# An antibody against a bacterial DNA polymerase subunit beta

The surface this antibody Fv covers is mostly helical, with aromatic, aliphatic and charged side chains and a few loop residues. It belongs to a bacterial DNA polymerase subunit beta, possibly just one domain of it. Every structure and binding effect described here is a computational prediction, not a measurement.

Target: MSRTFRDLSEEEIKKYREALVKREKERKKAVERRFHKAWDLVRKMSKILHEKYHAKEVIVFGSMIDLSCFNEWSDIDIAIVGIPDDLYFKAVAEILSMSEDFDIDIVDVESCSESLKKVIMEKGIRI

Starting antibody: VH: QVQLVQSGAEVKKPGSSVKVSCKASGGSLIFLTVSWVRQAPGQGLEWMGGIVSLLDITNYAQKFQGRVTITADESSAYMELSSLRSEDTAVYYCATSRNLRITSPFDYWGQGTLVTVSS VL: DIQMTQSPSTLSASVGDRVTITCRASQNGILDVAWYQQKPGKAPNLLIYKNSLLHTGVPSRFSGSGSGTEFTLTISSLQPDDLATYYCQQSNSGNTFGQGTKVEVK

Structure prediction before any mutation:
Amino acid sequence: MSRTFRDLSEEEIKKYREALVKREKERKKAVERRFHKAWDLVRKMSKILHEKYHAKEVIVFGSMIDLSCFNEWSDIDIAIVGIPDDLYFKAVAEILSMSEDFDIDIVDVESCSESLKKVIMEKGIRI
Amino acid sequence: QVQLVQSGAEVKKPGSSVKVSCKASGGSLIFLTVSWVRQAPGQGLEWMGGIVSLLDITNYAQKFQGRVTITADESSAYMELSSLRSEDTAVYYCATSRNLRITSPFDYWGQGTLVTVSS
Amino acid sequence: DIQMTQSPSTLSASVGDRVTITCRASQNGILDVAWYQQKPGKAPNLLIYKNSLLHTGVPSRFSGSGSGTEFTLTISSLQPDDLATYYCQQSNSGNTFGQGTKVEVK
């Protein structure tokens, strides 16, 4: 646009504000759809990890716990307990192959730091 | 933000059941945890259980396991308490959290519903 | 579940006084404690979450602190509007509340 904000009429200012509100509303809806999609995917992953790979626990943590912390750049963060060592990398490879839309961060609880283990076990959601 | 409006006061006989509703206005419950907390006259707060509709997850305090059922849809949550006793006389609150952990702080509270159980 | 024990059960203080309420957990390792204010005949209101974070709209005279097994709510200068019962809550293992502290303003 060739005019500054100072030069805008009251009608033009109103339309500008309405466009910003509409854009933010659409962004929020897109984030909600992404959040729902992330949870749908993680439930499918959990089923595979439990049934095929014998995981004792699958735990979701990080921004997926709270929609207000979740955005268009957010990862899927999952932690795994009790997959047999000889199956672990095969399990990780299969889970990573299930999505191109999300970065997936997979943590083996039995080999992560004690501070991270505490956060996962105390603040995560078991699925 | 979401405002929570609960159903009206109820008087019940021992052995019966009560179902209290919690209606959200100005938003949806699907991305929230909804919990139920009760307070007997002159007593403290006691968590009963909660639900996360997005995940189809419920969790109940052990004291109420087997007597309480919590359900929700996108606009309302419900708590049903069965086999009522006089000690179940209390104000029942619904409360929400933006955190999907059922064990979480409660941001917003309904106005409360008095349930009186009298013989 | 983790038990939360508040002290004192009742306190009476004058306007302008500094008031401290203590909440002790039965087990070490509690990371998140919340504090609620409940005025007579009303629903509780969240004051403090995650031990020390002020909920939106809560006056700055309220503060929270603590770690491990001991947590405090402080009112730096008591006001008449602070007549209420205060509850702590832990959310790490179940949702358990302290028994409450009734604050009387005199």

Residues are numbered sequentially along each chain. Each round is built on, and compared with, the working design, the best one so far.

## The loops of the starting interface

Q: What follows from heavy-chain L54G with light-chain G29D/N92H?

A: The variant ranks much lower, with no reliable pose. Heavy-chain Leu54, in CDR-H2, rests against target Phe35, His36 and Trp39, and glycine has no side chain to do that. Light-chain Asn92 hydrogen-bonds to target Lys123, while Gly29 only grazes target Glu122. Any of the three substitutions could contribute.

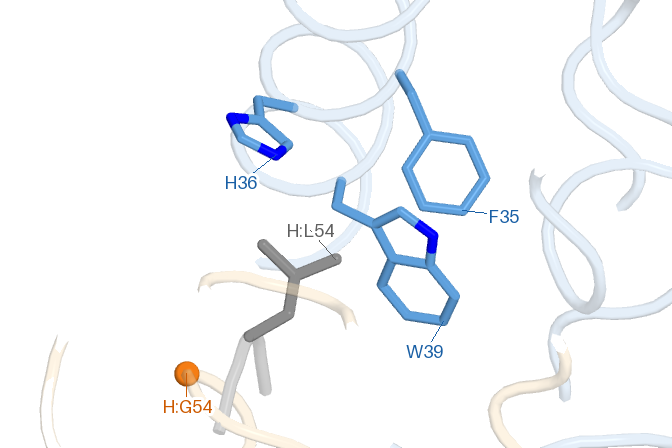
Heavy-chain L54G beside target Phe35, His36 and Trp39, with the old side chain gray, the new one orange and target residues blue. These views use one predicted model apiece and draw its polar contacts as dashes; only those that persist from model to model count as bonds in the text.

Q: How does heavy-chain N99W/R101D, in CDR-H3, fare?

A: It is a far poorer predicted binder and cannot be placed with confidence. Arg101 lies against target Ile65, Lys123 and Ile125 and hydrogen-bonds to the backbone of Glu122 and Lys123. Aspartate removes a repulsion with the lysine but probably lacks that reach. Tryptophan also adds bulk where Asn99 only brushes the target.

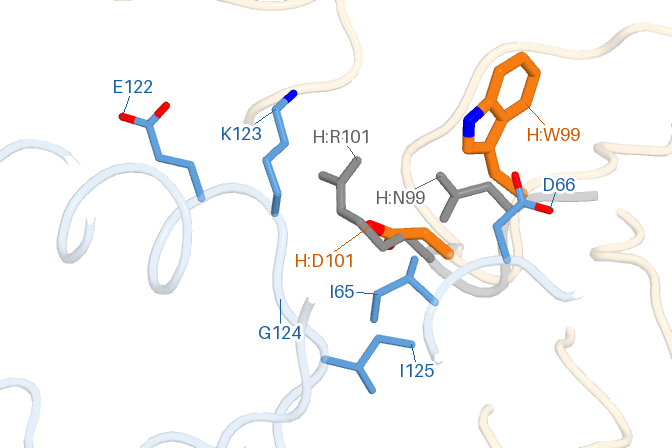
Heavy-chain N99W/R101D, overlaid on the earlier pose, with target Ile65, Asp66, Glu122 and Lys123.

Q: What about two tyrosines, heavy-chain R98Y/R101Y?

A: The pair ranks lower, and its pose is uncertain. Arg98 only skims target residues 65 to 68, so losing the packing and hydrogen bonds of Arg101 is the likelier cause, though neither is tested alone.

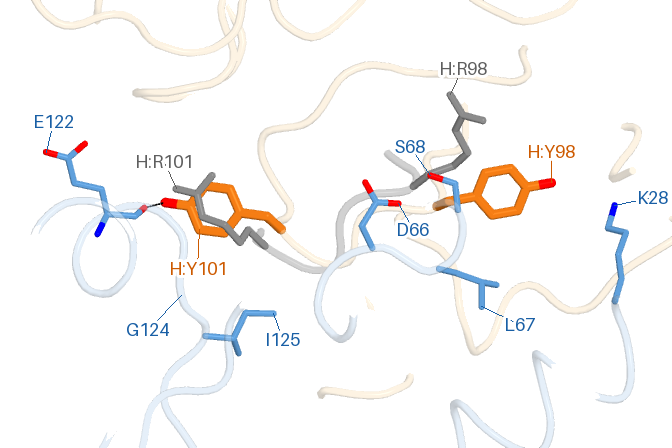
Heavy-chain R98Y/R101Y near target Asp66, Ser68, Glu122 and Ile125.

Q: Where does heavy-chain R98N/L100Y with light-chain L31N land?

A: It ranks far below the working design, without a dependable pose. Heavy-chain Leu100 nestles against target Phe35, Trp39 and Ile65, forming a backbone hydrogen bond with the last. A larger, more polar tyrosine may fit poorly there. The other two replaced residues make only marginal contact.

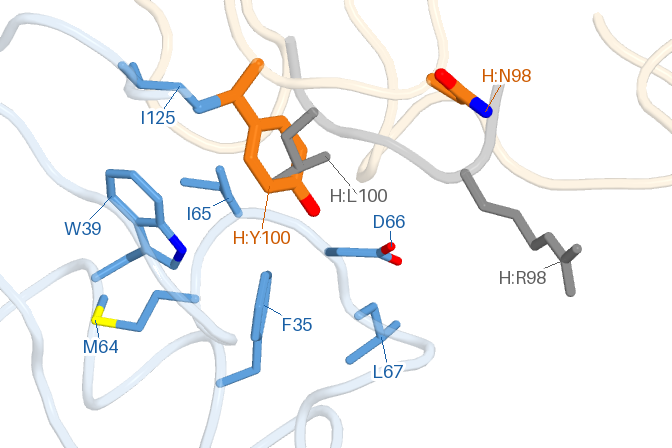
Heavy-chain R98N/L100Y with target Phe35, Trp39, Ile65 and Asp66.

## Around target Phe35 and Trp39

Q: What does heavy-chain L55I, in CDR-H2, do?

A: It ranks higher and becomes the working design. Isoleucine touches the same target residues as leucine, Trp39 and Ile125, so the contacts do not explain the gain. Branching nearer the backbone may suit this hydrophobic spot.

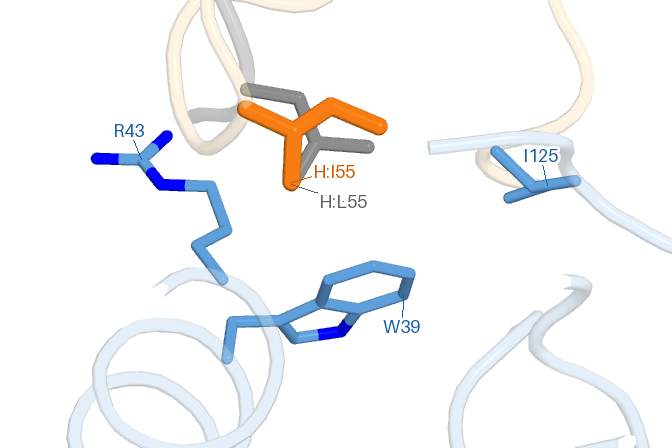
Heavy-chain L55I beside target Trp39, Arg43 and Ile125.

Q: Next door, how does heavy-chain L54M fare with light-chain I30R?

A: The combination is computed to be strongly unfavorable, and no convincing pose emerges. Methionine is hydrophobic but unbranched and flexible, and may match target Phe35, His36 and Trp39 less well than leucine. Light-chain Ile30 has no lasting target contact, but the added charge could matter too.

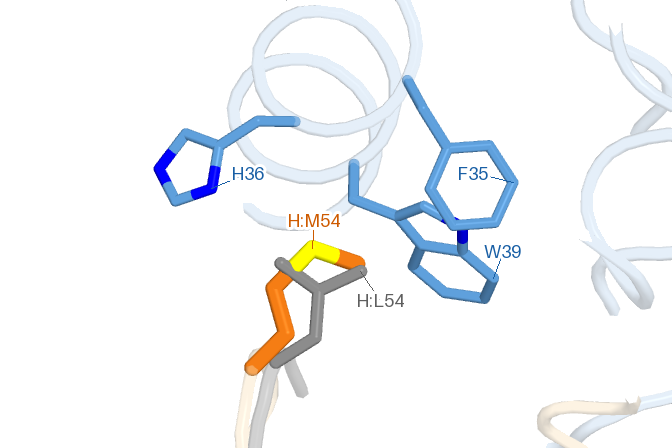
Heavy-chain L54M against target Phe35, His36 and Trp39.

Q: What comes of heavy-chain F31Y/R101S with light-chain I30T?

A: This is a poorer predicted binder. In heavy-chain CDR-H1, Tyr31 keeps the phenylalanine's contacts with target Glu32, Phe35 and Leu67 and adds packing and a hydrogen bond to His36. Light-chain Thr30 now grazes the target. Heavy-chain Ser101, however, loses arginine's hydrogen bond to the target Glu122 backbone and scarcely reaches Lys123 and Ile125, which plausibly outweighs those additions.

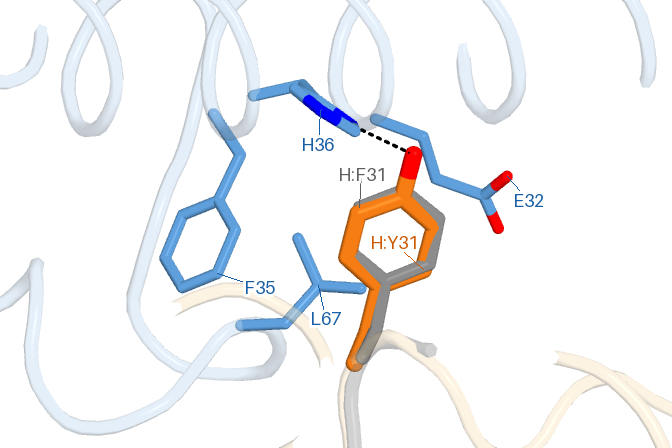
Heavy-chain F31Y among target Glu32, Phe35, His36 and Leu67.

Q: And heavy-chain F31I/I55Q/D56Q?

A: The trio ranks much lower, leaving the pose unresolved. Gln55 puts a polar amide where isoleucine meets target Trp39 and Ile125. Ile31 gives up an aromatic ring, and Gln56 removes a negative charge at the fringe of target Arg43. Their effects cannot be separated.

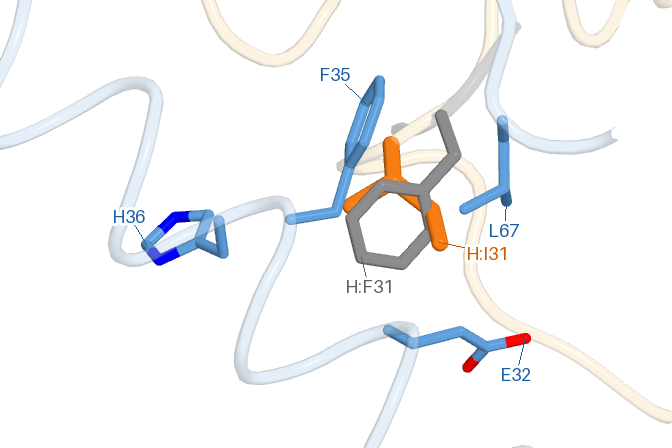
Heavy-chain F31I among target Glu32, Phe35, His36 and Leu67.

## Target Lys123 and the aromatic patch

Q: What happens with light-chain D32N/N92S?

A: The result is a much poorer predicted binder with no trustworthy pose. Asp32, in CDR-L1, forms a salt bridge with target Lys123, and asparagine keeps its shape without its charge. Asn92, in CDR-L3, makes only slight contact in the working design, so the salt bridge is the likelier loss.

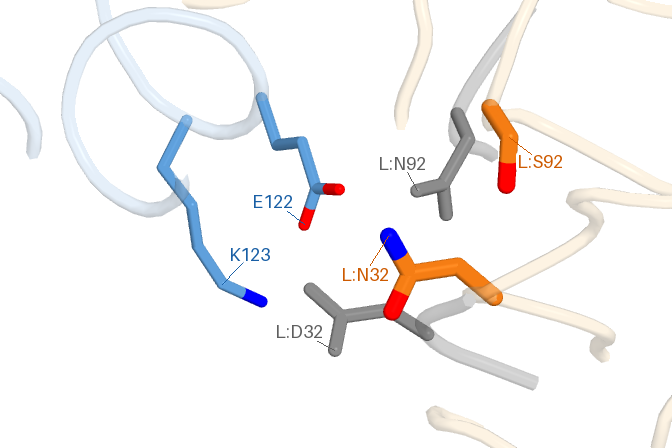
Light-chain D32N/N92S near target Glu122 and Lys123.

Q: How does heavy-chain I55Y compare on its own?

A: It ranks far lower and has no reliable pose. Leucine and isoleucine both sit against target Trp39 and Ile125, which suggests that this space suits a compact aliphatic group better than a long, hydroxyl-tipped ring.

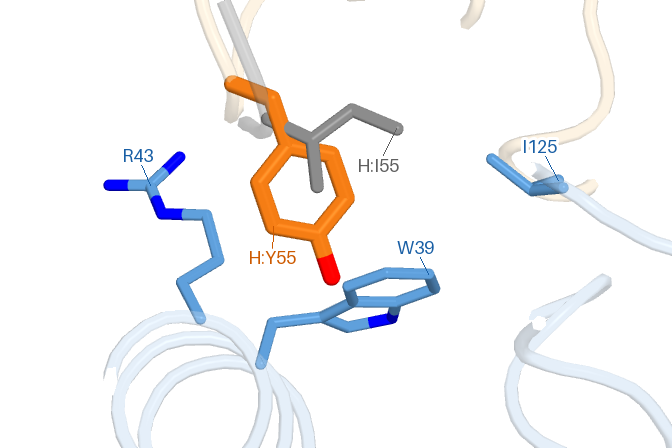
Heavy-chain I55Y, overlaid on the earlier pose, with target Trp39, Arg43 and Ile125.

Q: What is the effect of heavy-chain L54R alone?

A: This substitution is computed to be highly unfavorable, and the pose becomes uncertain. Leu54 covers target Phe35, His36 and Trp39 while a backbone hydrogen bond ties it to Arg43. Arginine probably fits those rings poorly and brings like charges together.

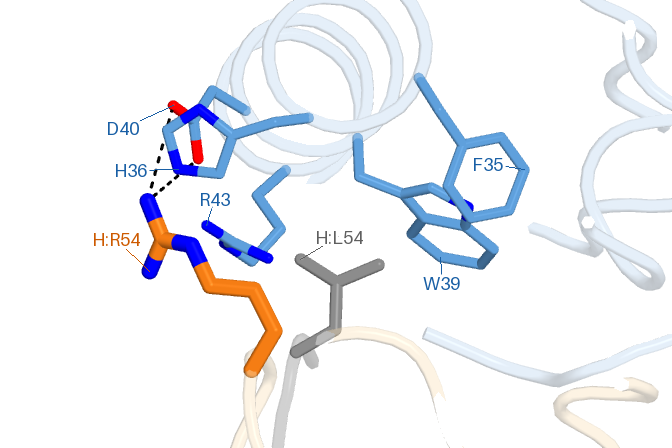
Heavy-chain L54R with target Phe35, His36, Trp39, Asp40 and Arg43.

Q: Where does heavy-chain L100V with light-chain D32Y/N92P rank?

A: It ranks much lower, with no clear placement on the target. Valine may be too short to reach target Phe35 and Trp39 as leucine does. Tyrosine cannot form the salt bridge to target Lys123, and proline constrains the CDR-L3 backbone. All three are plausible causes.

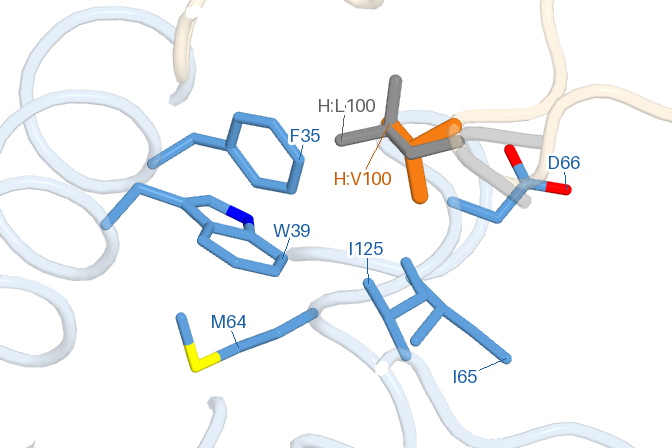
Heavy-chain L100V near target Phe35, Trp39 and Ile65.

## Target Asp66 and its neighbors

Q: What does heavy-chain F31L/R98S bring?

A: It yields a better predicted binder, and both substitutions carry forward. Arg98 simply leans on target Ser68, whereas Ser98 hydrogen-bonds to Asp66 and Ser68 and pairs backbone to backbone with Leu67. A small side chain may let the loop approach more closely. Heavy-chain Asn99 gains packing on target Asp66, while Leu100 loses its packing on Ile65. Heavy-chain Leu31 trades target Phe35 for His36, keeping Glu32 and Leu67. Neither substitution can take the credit alone.

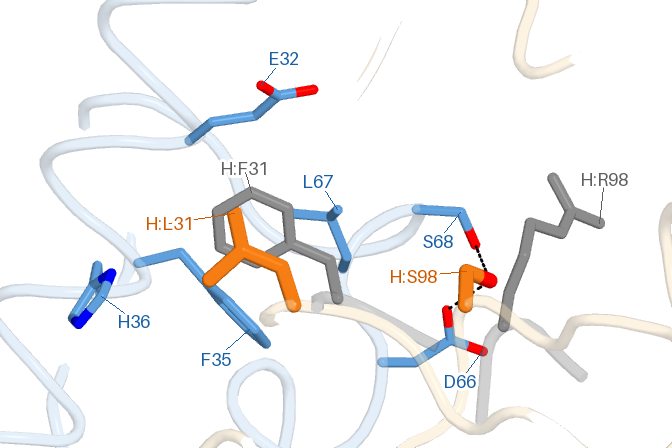
Heavy-chain F31L/R98S with target Glu32, His36, Asp66, Leu67 and Ser68.

Q: How does heavy-chain V52S/P105Y with light-chain S91D fare?

A: It ranks higher, and all three enter the working design. None of the old residues touches the target consistently. Now heavy-chain Tyr105 hydrogen-bonds to target Asp66, and light-chain Asp91 gives target Lys123 a second salt bridge. Heavy-chain Asn99 also gains a hydrogen bond to Asp66, and Ser98 packs against target Ser68, while Ser52 stays out of contact. The new polar pairings probably account for the gain.

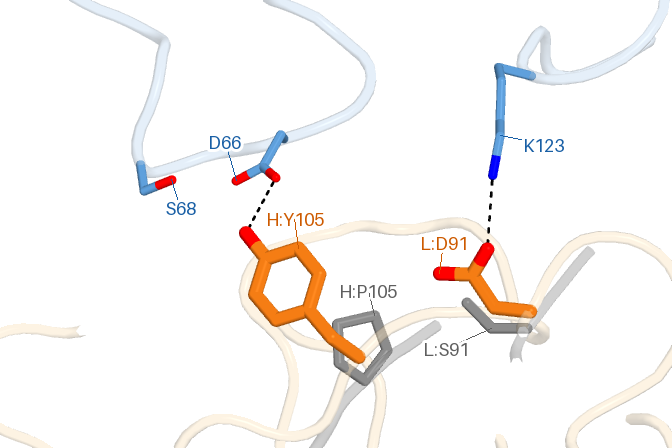
Heavy-chain P105Y and light-chain S91D with target Asp66, Ser68 and Lys123.

Q: What follows from heavy-chain L54G/S98L/L100F?

A: The set is computed to be very unfavorable, with no dependable pose. Gly54 strips a side chain from the target's aromatic patch, Leu98 lacks serine's hydroxyl for target Asp66 and Ser68, and Phe100 may crowd target Phe35 and Trp39.

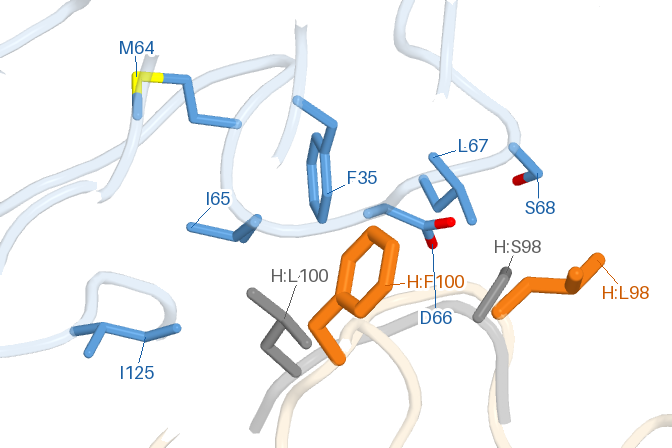
Heavy-chain S98L/L100F, overlaid on the earlier pose, with target Phe35, Ile65, Asp66 and Ser68.

Q: What about heavy-chain L54V/R101L/Y105K?

A: The variant ranks lower. Val54 keeps target Trp39 and the backbone bond to Arg43 but loses Phe35 and His36. Leu101 retains arginine's packing and sheds its repulsion with target Lys123, yet loses the hydrogen bond to the Glu122 backbone. Lys105 makes no steady contact, so tyrosine's bond to target Asp66 goes too. Heavy-chain Leu100 regains packing on target Ile65, apparently too little to compensate.

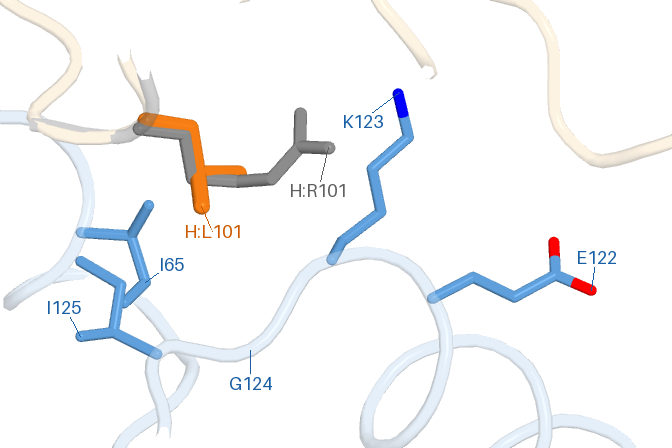
Heavy-chain R101L beside target Ile65, Glu122, Lys123 and Ile125.

## The whole interface

The best design carries heavy-chain F31L/V52S/L55I/R98S/P105Y and light-chain S91D. It ranks far higher than the starting antibody, and its interface is predicted with confidence.

Final antibody: VH: QVQLVQSGAEVKKPGSSVKVSCKASGGSLILLTVSWVRQAPGQGLEWMGGISSLIDITNYAQKFQGRVTITADESSAYMELSSLRSEDTAVYYCATSSNLRITSYFDYWGQGTLVTVSS VL: DIQMTQSPSTLSASVGDRVTITCRASQNGILDVAWYQQKPGKAPNLLIYKNSLLHTGVPSRFSGSGSGTEFTLTISSLQPDDLATYYCQQDNSGNTFGQGTKVEVK

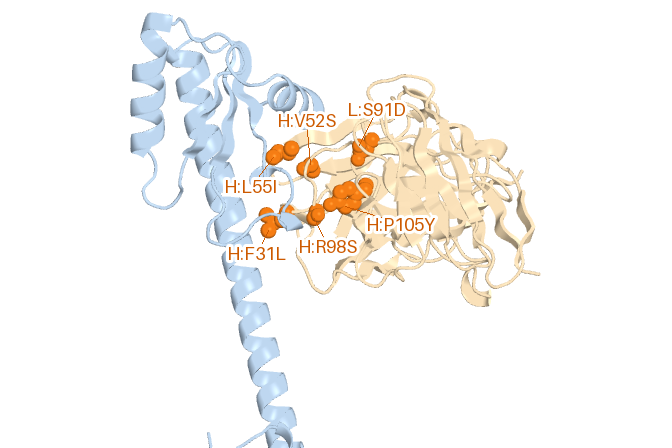
The final complex, target pale blue and antibody pale orange, with side chains that differ from the start as orange spheres.

On the target's hydrophobic surface, the predictions favor medium-sized aliphatic side chains: heavy-chain Leu54 and Leu100 against Phe35 and Trp39, Ile55 between Trp39 and Ile125, and Leu31 beside His36 and Leu67.

Around target Asp66 and Ser68, they favor hydrogen-bonding partners, namely a small serine at heavy-chain 98, supported by Asn99 and Tyr105. At target Lys123 they favor acids, light-chain Asp32 and Asp91, with light-chain Leu31 packing alongside. Heavy-chain Arg101 stays despite the nearby like charge, probably because it both packs and reaches the target Glu122 backbone.

The clearest things to avoid are arginine at heavy-chain 54 and tyrosine at heavy-chain 55, each unfavorable alone. Other replacements of heavy-chain Leu54, and those of heavy-chain Leu100, Arg101 or light-chain Asp32, appear only in combinations, but every one of those combinations ranks lower.